# Side-chain swaps in an antibody against a Clostridium Mrr-like protein

The target was the restriction system protein Mrr-like N-terminal domain-containing protein from a Clostridium species.

Target sequence: MTISSSDIKKIINAYMPRQKWVSITDIQSLVKTHYSLSKEDEMPHTNTRPNNYPLWKHRIQGVLSNLKANGVIQHDIENNEYFLI

Starting antibody Fv, numbered sequentially along each chain: VH: QVQLVQSGAEVKKPGSSVKVSCKASGGTFSDYALSWVRQAPGQGLEWMGGIAQIFDIINYAQKFQGRVTITADESTSTAYMELSSLRSEDTAVYYCARRGDDDYDDYGYYNSGLGIWGQGTTVTVSS VL: QSALTQPASVSASPGQSITISCTGTSSDSRRFNDVSWYQQHPGKAPKLLIFDVSKRPSGVSHRFSGSKSGNTASLTISGLQAEDEADYYCASLPPGMIWVFGTGTKVTVL

Backbone model:
């Protein structure tokens, strides 16, 4: 079992502070606090992008990108922080 | 391809209300935020408000706060914008718009531009 | 609340290049990385030309390019053609899911 995009969205909706800038590291910590990650989640993501991220971190990036595209969250590229409205 | 089809033109009297619909065909309706943008004759584009069902978010431009209501019905894939207390200056073309589906960059990031627009609904307010 | 500032009009002859500026009022300058550009012919809905400052959707001519410096984004139209005569708008999505459009630029092809 691996964490889904739906699981990540629920965690962000419930626990990410709103109306303030939150670092990617803090978002990752929220997910880890509220979901029991499997060994499969910790496997490197190698099939779609060349990076050393575990699968669960890659899925967080996809969810944040989707939320940004819908205007729900803003991204400060220089500081790698996110602002949830 | 995803299309946004809006309701037809309306002629309204001052002080009344108008409700414009925007039906999405294809794709998953609730995964996308929807914006309402209007354009008075000879004027620029003006954002009125939007709805993001993902997190139950509805925002309105300050200018329209108190007069505009945006809703959505997932079962019919239809969003609505209602503008009350109409005045002659509300005469405009009203558009719904959302982000495009197919504009990923090389890193898998989503396109944040308003790539899909309805055809527009002309609302004329006259006595 | 503040609209993005664009020149009211720009004109040039066919084959020339033009650049349209779009300047934001910055109280939080971290975030002019979501600028999009739209072309609108009379009586038509706007068409997305550029998103995220410089990226082109599929089917948009390579004659359209975008860039930014600080709080000013730019749309460049190279090899100007008669059909490029239209109104052009920039837009950004600052925090709070509140789209801000530019004041619009009328492009005239001489």
């Amino acid at each position: 079992m691996t964490i889904s995009s739906s699981d990540i969205k629920k965690i962000i909706n419930a626990y990410m502070p709103r109306q303030k800038w939150v670092s990617i590291t803090d978002i990752q910590s929220l997910v880890k606090t509220h979901y029991s990650l499997s060994k499969e989640d910790e496997m490197p993501h190698t099939n779609t992008r060349p990076n050393n991220y575990p699968l669960w971190k890659h899925r967080i990036q996809g969810v944040l990108s989707n939320l940004k595209a819908n205007g729900v969250i803003q991204h400060d590229i220089e500081n790698n922080e996110y602002f949830l409205i | 391809q995803v299309q946004l089809v809006q309701s037809g033109a309306e002629v309204k009297k001052p002080g009344s209300s108008v409700k414009v619909s925007c039906k999405a065909s294809g794709g998953t309706f609730s995964d996308y935020a929807l914006s309402w943008v209007r354009q008075a004759p000879g004027q620029g584009l003006e954002w009125m408000g939007g709805i993001a069902q993902i997190f139950d978010i509805i925002n309105y431009a300050q200018k329209f706060q108190g007069r505009v209501t945006i809703t959505a019905d997932e079962s019919t894939s239809t969003a609505y914008m209602e503008l009350s207390s109409l005045r002659s200056e509300d005469t405009a073309v009203y558009y719904c718009a959302r982000r495009g589906d197919d504009d990923y960059d090389d890193y898998g990031y989503y396109n944040s531009g308003l790539g899909i627009w309805g055809q527009g609904t002309t609302v004329t307010v006259s006595s | 609340q503040s609209a993005l500032t664009q020149p009211a009009s720009v004109s040039a002859s066919p084959g020339q290049s033009i650049t349209i500026s779009c300047t934001g009022t910055s109280s939080d300058s971290r975030r002019f990385n979501d600028v999009s550009w739209y072309q609108q012919h009379p009586g038509k809905a706007p068409k997305l030309l550029i998103f995220d400052v410089s990226k082109r959707p599929s089917g948009v001519s390579h004659r359209f390019s975008g860039s930014k410096s600080g709080n000013t984004a730019s749309l460049t139209i190279s090899g100007l053609q008669a059909e490029d005569e239209a109104d052009y708008y920039c837009a950004s999505l600052p925090p709070g899911m509140i789209w801000v459009f530019g004041t619009g630029t009328k492009v005239t092809v001489l």

Every structure and every gain or loss described here was computed rather than measured.

## Step 1: heavy-chain Y32->W and A33->Y

Both swaps enlarged CDR-H1 residues beside target N70. Y32 grazed it, while A33 lay against it and made a backbone hydrogen bond. Predicted affinity fell, and the starting design was retained. The variant could not be placed reliably, perhaps because this close approach left too little room for larger rings.

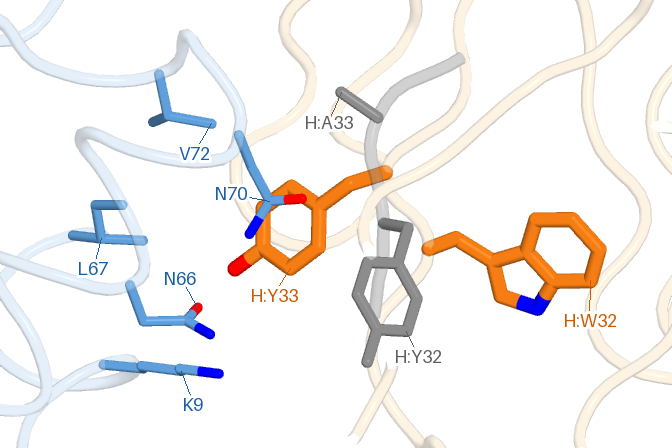
Heavy-chain Y32->W and A33->Y near target N66 and N70, with old side chains gray, new ones orange and target residues blue, as in all close-ups. Each close-up shows one of several predicted models, with close polar atoms joined by dashes; the discussion ignores those that don't recur across predictions.

## Step 2: heavy-chain R99->W, Y110->G and S112->G

In CDR-H3, R99 and S112 rested on target A69, and Y110 covered target S65 and N66. Computed binding went down. No dependable pose emerged, although the two glycines may have removed packing and loosened the loop.

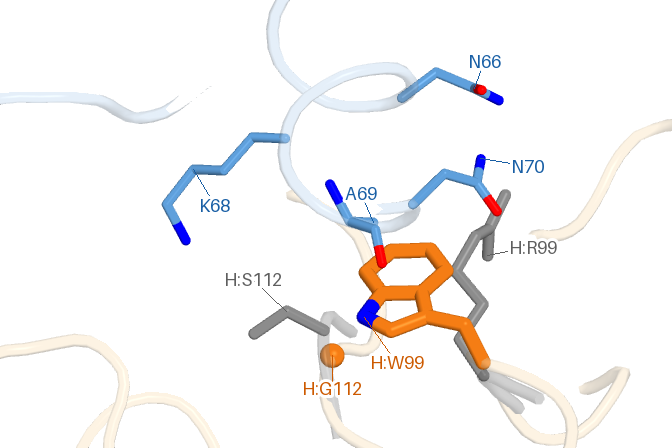
Heavy-chain R99->W and S112->G, laid onto the earlier pose, near target K68, A69 and N70.

## Step 3: heavy-chain F55->W and S112->T, light-chain R30->N

F55, in CDR-H2, sat among target I12, N13, L67, V72 and L84. S112 touched target A69, and R30 of CDR-L1 met target W21 and formed a salt bridge with target D76. Together the swaps lowered predicted affinity. The pose was uncertain, leaving crowding by tryptophan and loss of the charge pair as possible causes.

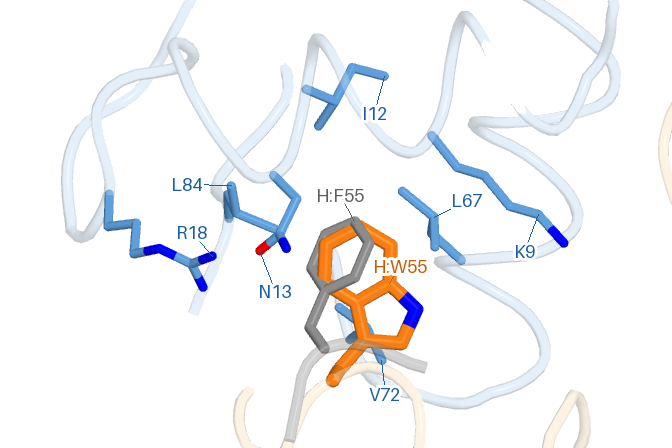
Heavy-chain F55->W among target I12, N13, L67, V72 and L84.

## Step 4: heavy-chain I58->T, light-chain S29->V

Neither I58 in CDR-H2 nor S29 in CDR-L1 had a lasting contact with the target. Computed binding went up, and both swaps were carried forward. The new residues also stayed clear, but light-chain R31 took over the salt bridge to target D76 and bonded to the backbone of target I77, while light-chain R30 paired with target E78. The benefit was probably indirect, through repositioned loops.

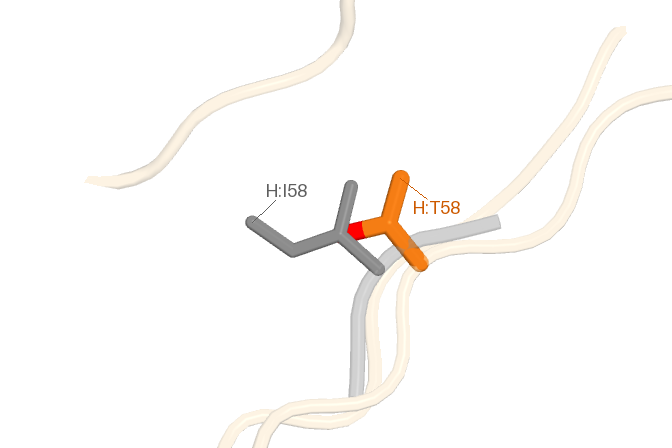
Heavy-chain I58->T, with no target residue near enough to draw.

## Step 5: heavy-chain Y32->N, G100->P and N111->G

Y32 only brushed target N70. In CDR-H3, G100 made no regular contact and N111 grazed target A69. Predicted affinity rose, making this the best design so far.

In a shifted pose, N32 hydrogen-bonded to target N66 and N70, and heavy-chain D31 gained a salt bridge with target K9. A small amide can both donate and accept hydrogen bonds, which plausibly suited these asparagines. P100 and G111 added no contacts but may have helped by reshaping their loop.

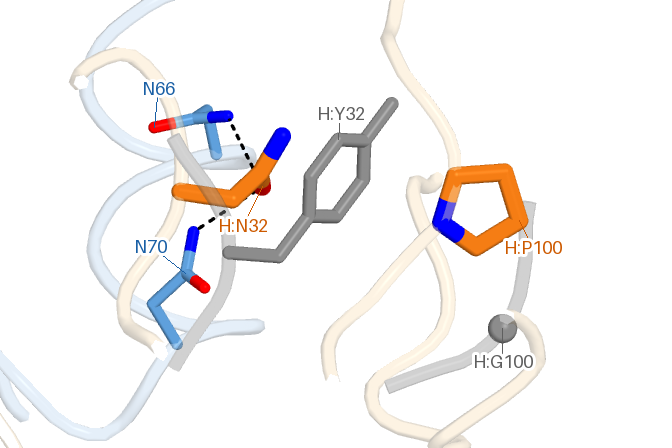
Heavy-chain Y32->N and G100->P with target N66 and N70.

## Step 6: heavy-chain F55->Q, light-chain M97->N

F55 occupied the largely hydrophobic patch around target I12, L67, V72 and L84, while M97 of CDR-L3 lay on target G71 and V72. Computed binding went down sharply. The pose moved, Q55 kept only V72, and N97 kept only G71. Polar amides were probably poor substitutes for nonpolar packing, and heavy-chain D31 also lost its hold on target K9.

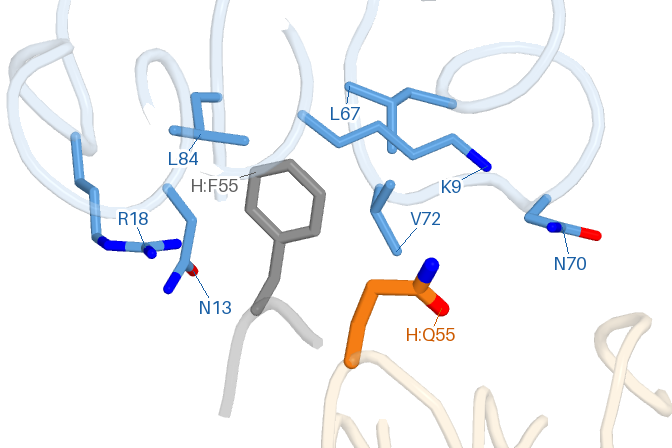
Heavy-chain F55->Q near target L67, V72 and L84.

## Step 7: heavy-chain D31->V and Y107->F

D31 formed the salt bridge with target K9, and Y107 of CDR-H3 leaned on target R49, H58, Q61 and G62. A large fall in predicted affinity followed. V31 merely skimmed the surface, and F107 settled against target H58 and R59. Losing the charge pair was a likely cost, though the missing tyrosine hydroxyl may also have mattered.

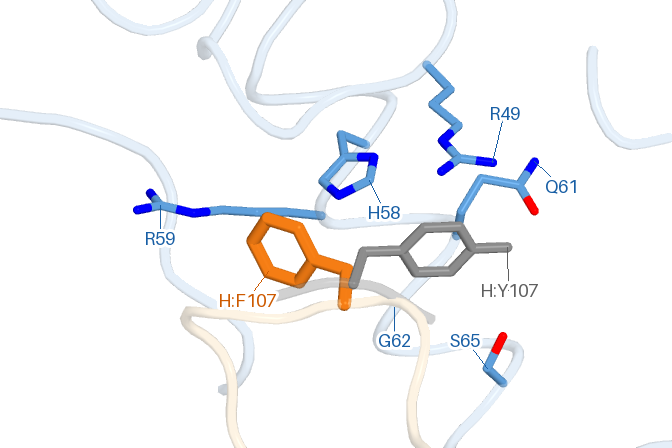
Heavy-chain Y107->F near target R49, H58, R59, Q61 and G62.

## Step 8: heavy-chain D102->A and Y104->F

Both CDR-H3 residues hydrogen-bonded to target N66. Y104 also bonded to target K9 and lay across target S5, G62 and V63. Computed binding went down steeply. A102 lost contact, while F104 kept much of the packing but none of those hydrogen bonds, suggesting that this site needed polar groups as well as a ring.

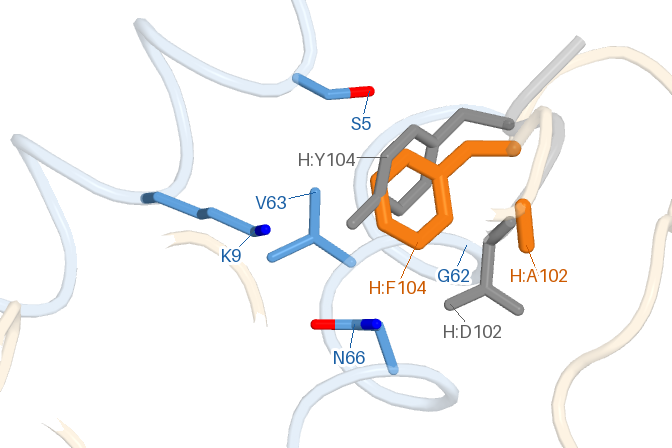
Heavy-chain D102->A and Y104->F near target S5, K9 and N66.

## Step 9: heavy-chain N32->Y, R99->L and S112->Y

N32 bonded to target N66 and N70, R99 rested on target A69 and N70, and S112 touched A69. Predicted affinity fell a long way. In an altered pose, Y112 reached target H75, but Y32 made no hydrogen bonds, and heavy-chain D31 and Y104 lost their salt bridge and hydrogen bond, respectively, to target K9. The added bulk may have displaced this polar network.

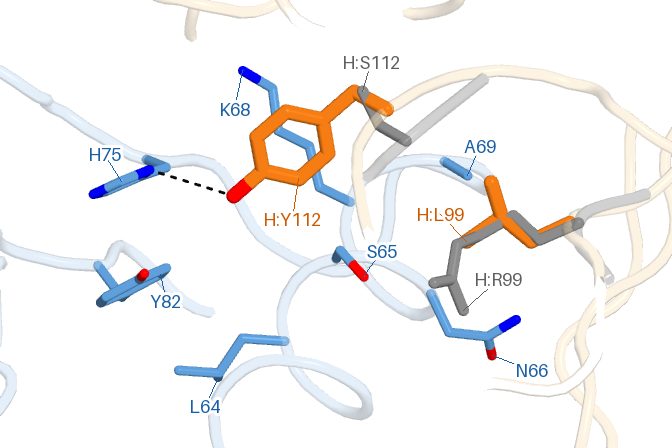
Heavy-chain R99->L and S112->Y near target K68, A69 and H75, with the old binder laid onto the new pose.

## Step 10: heavy-chain Y109->D

Y109, in CDR-H3, had no persistent target contact. With this lone swap, computed binding went up, and D109 was kept. It only grazed target S65, but heavy-chain Y110 regained contacts with target S65 and N66, and light-chain G96 formed a backbone hydrogen bond with target G71. Aspartate may have let the loop settle better, or suited the target's basic surface.

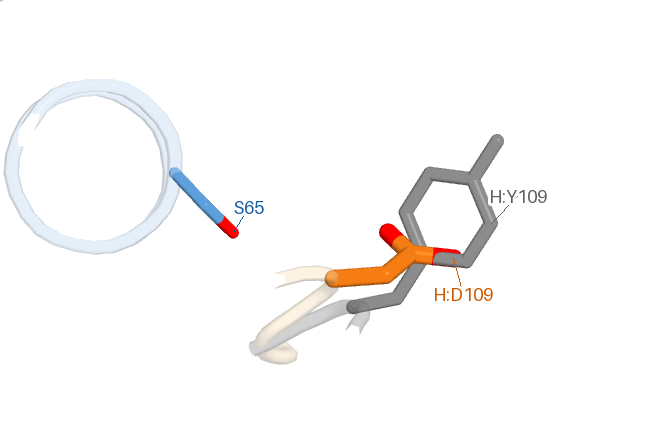
Heavy-chain Y109->D beside target S65.

## Step 11: heavy-chain I57->E, D105->H and Y107->H

I57 of CDR-H2 lightly touched target V72 and I85, and Y107 brushed target R49 and H58. D105 of CDR-H3 paired with target R59 and made a backbone hydrogen bond to target H45. Predicted affinity fell markedly. E57 gained a salt bridge with target R18 and H107 lay on H58, but H105 lost both of the aspartate's links. Heavy-chain Y110 also left target G62 and S65, so the new charge pair apparently could not repay the losses.

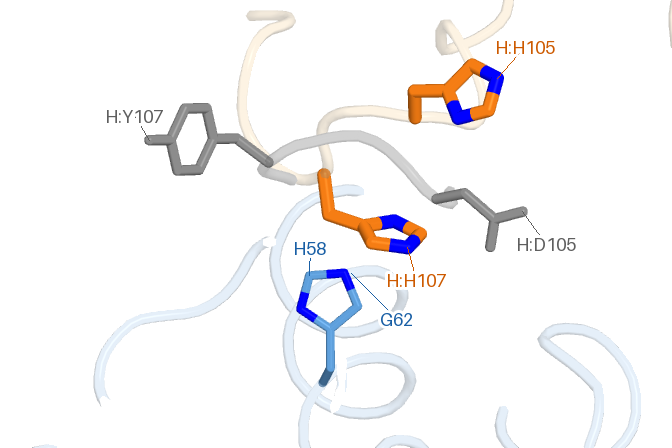
Heavy-chain D105->H and Y107->H near target H58 and G62, with the old binder laid onto the new pose.

## Step 12: heavy-chain D31->V and I57->L

D31 still held target K9, while I57 skimmed target V72 and I85. Computed binding went down substantially. L57 rested on I85, but V31 could not form the salt bridge. Valine here had now accompanied two large losses with different partner swaps, which pointed to a need for the acid without proving it.

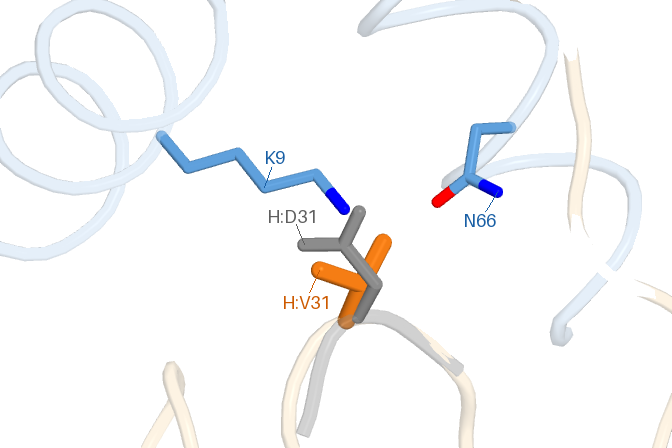
Heavy-chain D31->V near target K9 and N66.

## Step 13: light-chain L93->I and G96->P

In CDR-L3, L93 lay against target N70 and G71, and G96 bonded to the G71 backbone. The pair brought a steep fall in predicted affinity. I93 lost contact, and P96 met target I85 instead of G71. Proline lacks a backbone NH and restricts the chain, while isoleucine branches close to it, so either could have spoiled the fit.

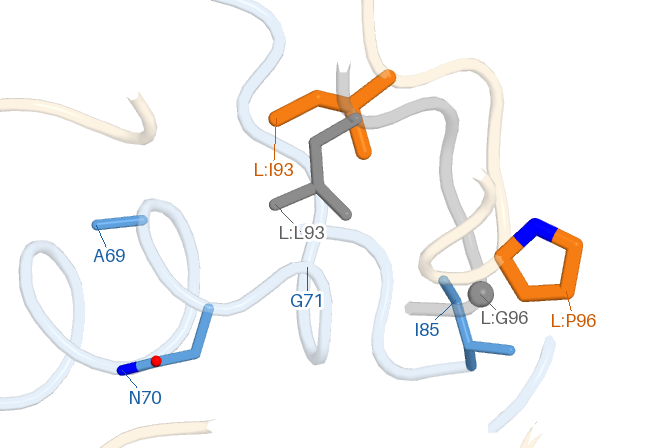
Light-chain L93->I and G96->P near target N70, G71 and I85.

## Step 14: heavy-chain Y104->H, light-chain G96->E

Y104 spanned target S5, G62 and V63 and bonded to target K9 and N66, while G96 held the target G71 backbone. Computed binding went down. H104 made no stable contact, perhaps being too short. E96, like proline, traded G71 for target I85, suggesting that glycine's size or flexibility allowed the backbone bond.

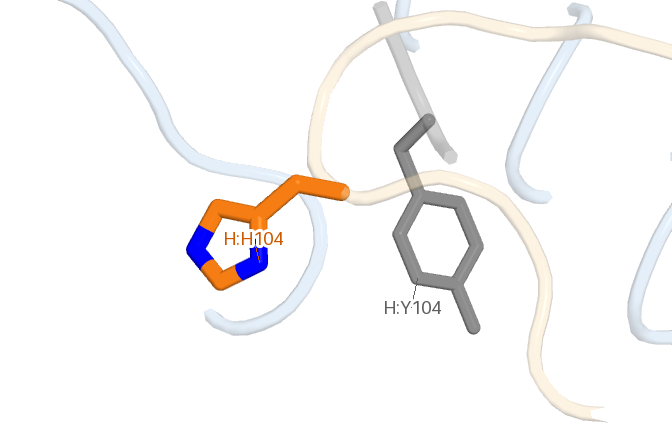
Heavy-chain Y104->H, with the old binder laid onto the new pose and no target residue near enough to draw.

## Step 15: heavy-chain D109->Y and G111->N, light-chain L93->Y

D109 and G111 lightly touched target S65 and A69, respectively, and L93 covered target N70 and G71. Predicted affinity fell heavily. Y109 lay on S65, N111 still grazed A69, and Y93 made a backbone hydrogen bond to target Q74. The pose shifted, breaking the links from heavy-chain D31 to target K9 and heavy-chain N32 to target N66. The larger side chains may have forced that move.

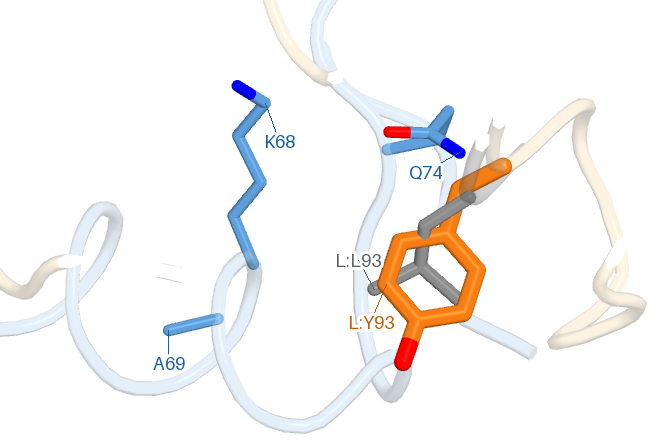
Light-chain L93->Y near target K68, A69 and Q74, with the old binder laid onto the new pose.

## Step 16: heavy-chain A33->K, D105->N and D109->H

A33 sat against target N70, D105 engaged target H45 and R59, and D109 brushed target S65. Computed binding went down by a wide margin. K33 preserved the N70 contacts and N105 the H45 bond, but the R59 salt bridge vanished. H109 made no contact, and heavy-chain Y110 slipped off target G62 and S65. Removing two acids while adding a lysine probably disfavored this basic surface.

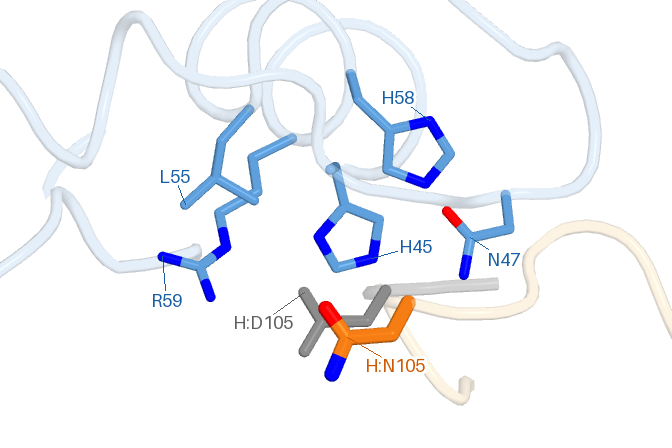
Heavy-chain D105->N near target H45, N47 and R59.

## Step 17: heavy-chain G113->R, light-chain P94->R

Neither G113 in CDR-H3 nor P94 in CDR-L3 made sustained contact with the target. Predicted affinity rose, and both swaps were kept. R113 remained off the target and R94 only grazed target G71, so their own contacts did not explain the gain. Loop adjustment may have helped, since heavy-chain Y107 and S112 gained hydrogen bonds to the backbones of target N47 and A69, respectively, although light-chain M97 lost some packing.

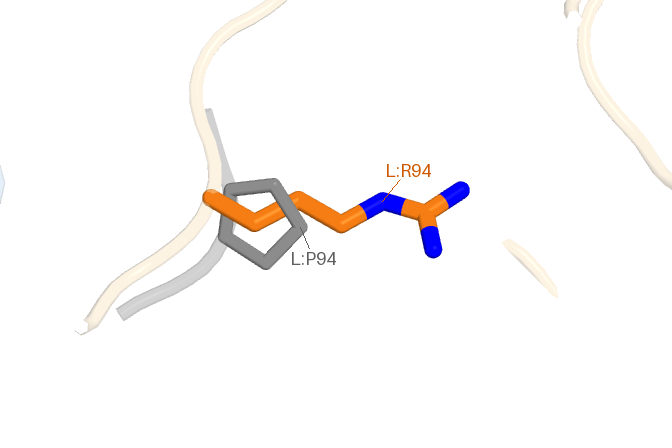
Light-chain P94->R, with no target residue near enough to draw.

## The resulting design

Step 17 gave the overall best design, with a confidently modelled interface and predicted affinity far above the start. It carried heavy-chain Y32->N, I58->T, G100->P, Y109->D, N111->G and G113->R, plus light-chain S29->V and P94->R.

Final sequence: VH: QVQLVQSGAEVKKPGSSVKVSCKASGGTFSDNALSWVRQAPGQGLEWMGGIAQIFDITNYAQKFQGRVTITADESTSTAYMELSSLRSEDTAVYYCARRPDDDYDDYGDYGSRLGIWGQGTTVTVSS VL: QSALTQPASVSASPGQSITISCTGTSSDVRRFNDVSWYQQHPGKAPKLLIFDVSKRPSGVSHRFSGSKSGNTASLTISGLQAEDEADYYCASLRPGMIWVFGTGTKVTVL

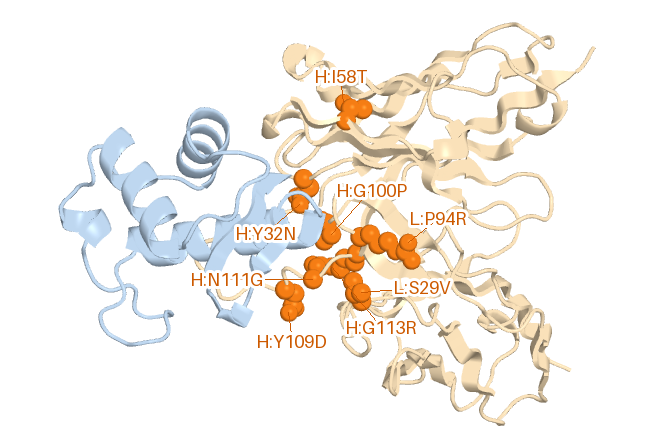
The final complex, with the target pale blue, the binder pale orange and side chains that differ from the start as orange spheres.

## What the target wants from a binder

The predictions favor a polar network around target K9, N66 and N70, supplied by heavy-chain D31, N32, D102 and the ring and hydroxyl of Y104. They also favor an acid at heavy-chain 105 facing target R59, aspartate over tyrosine at heavy-chain 109, and phenylalanine at heavy-chain 55 against target I12, L67, V72 and L84. Heavy-chain Y107 and Y110 extend the interface to target N47 and S65, while light-chain L93 and G96 fit closely at target G71.

They disfavor removing those acids, placing large rings at heavy-chain 32 and 33, making heavy-chain 55 polar, or adding a side chain at light-chain 96. Extra positive charge was tolerated at positions with little target contact. Because most swaps came in groups, these preferences remain inferences about individual residues.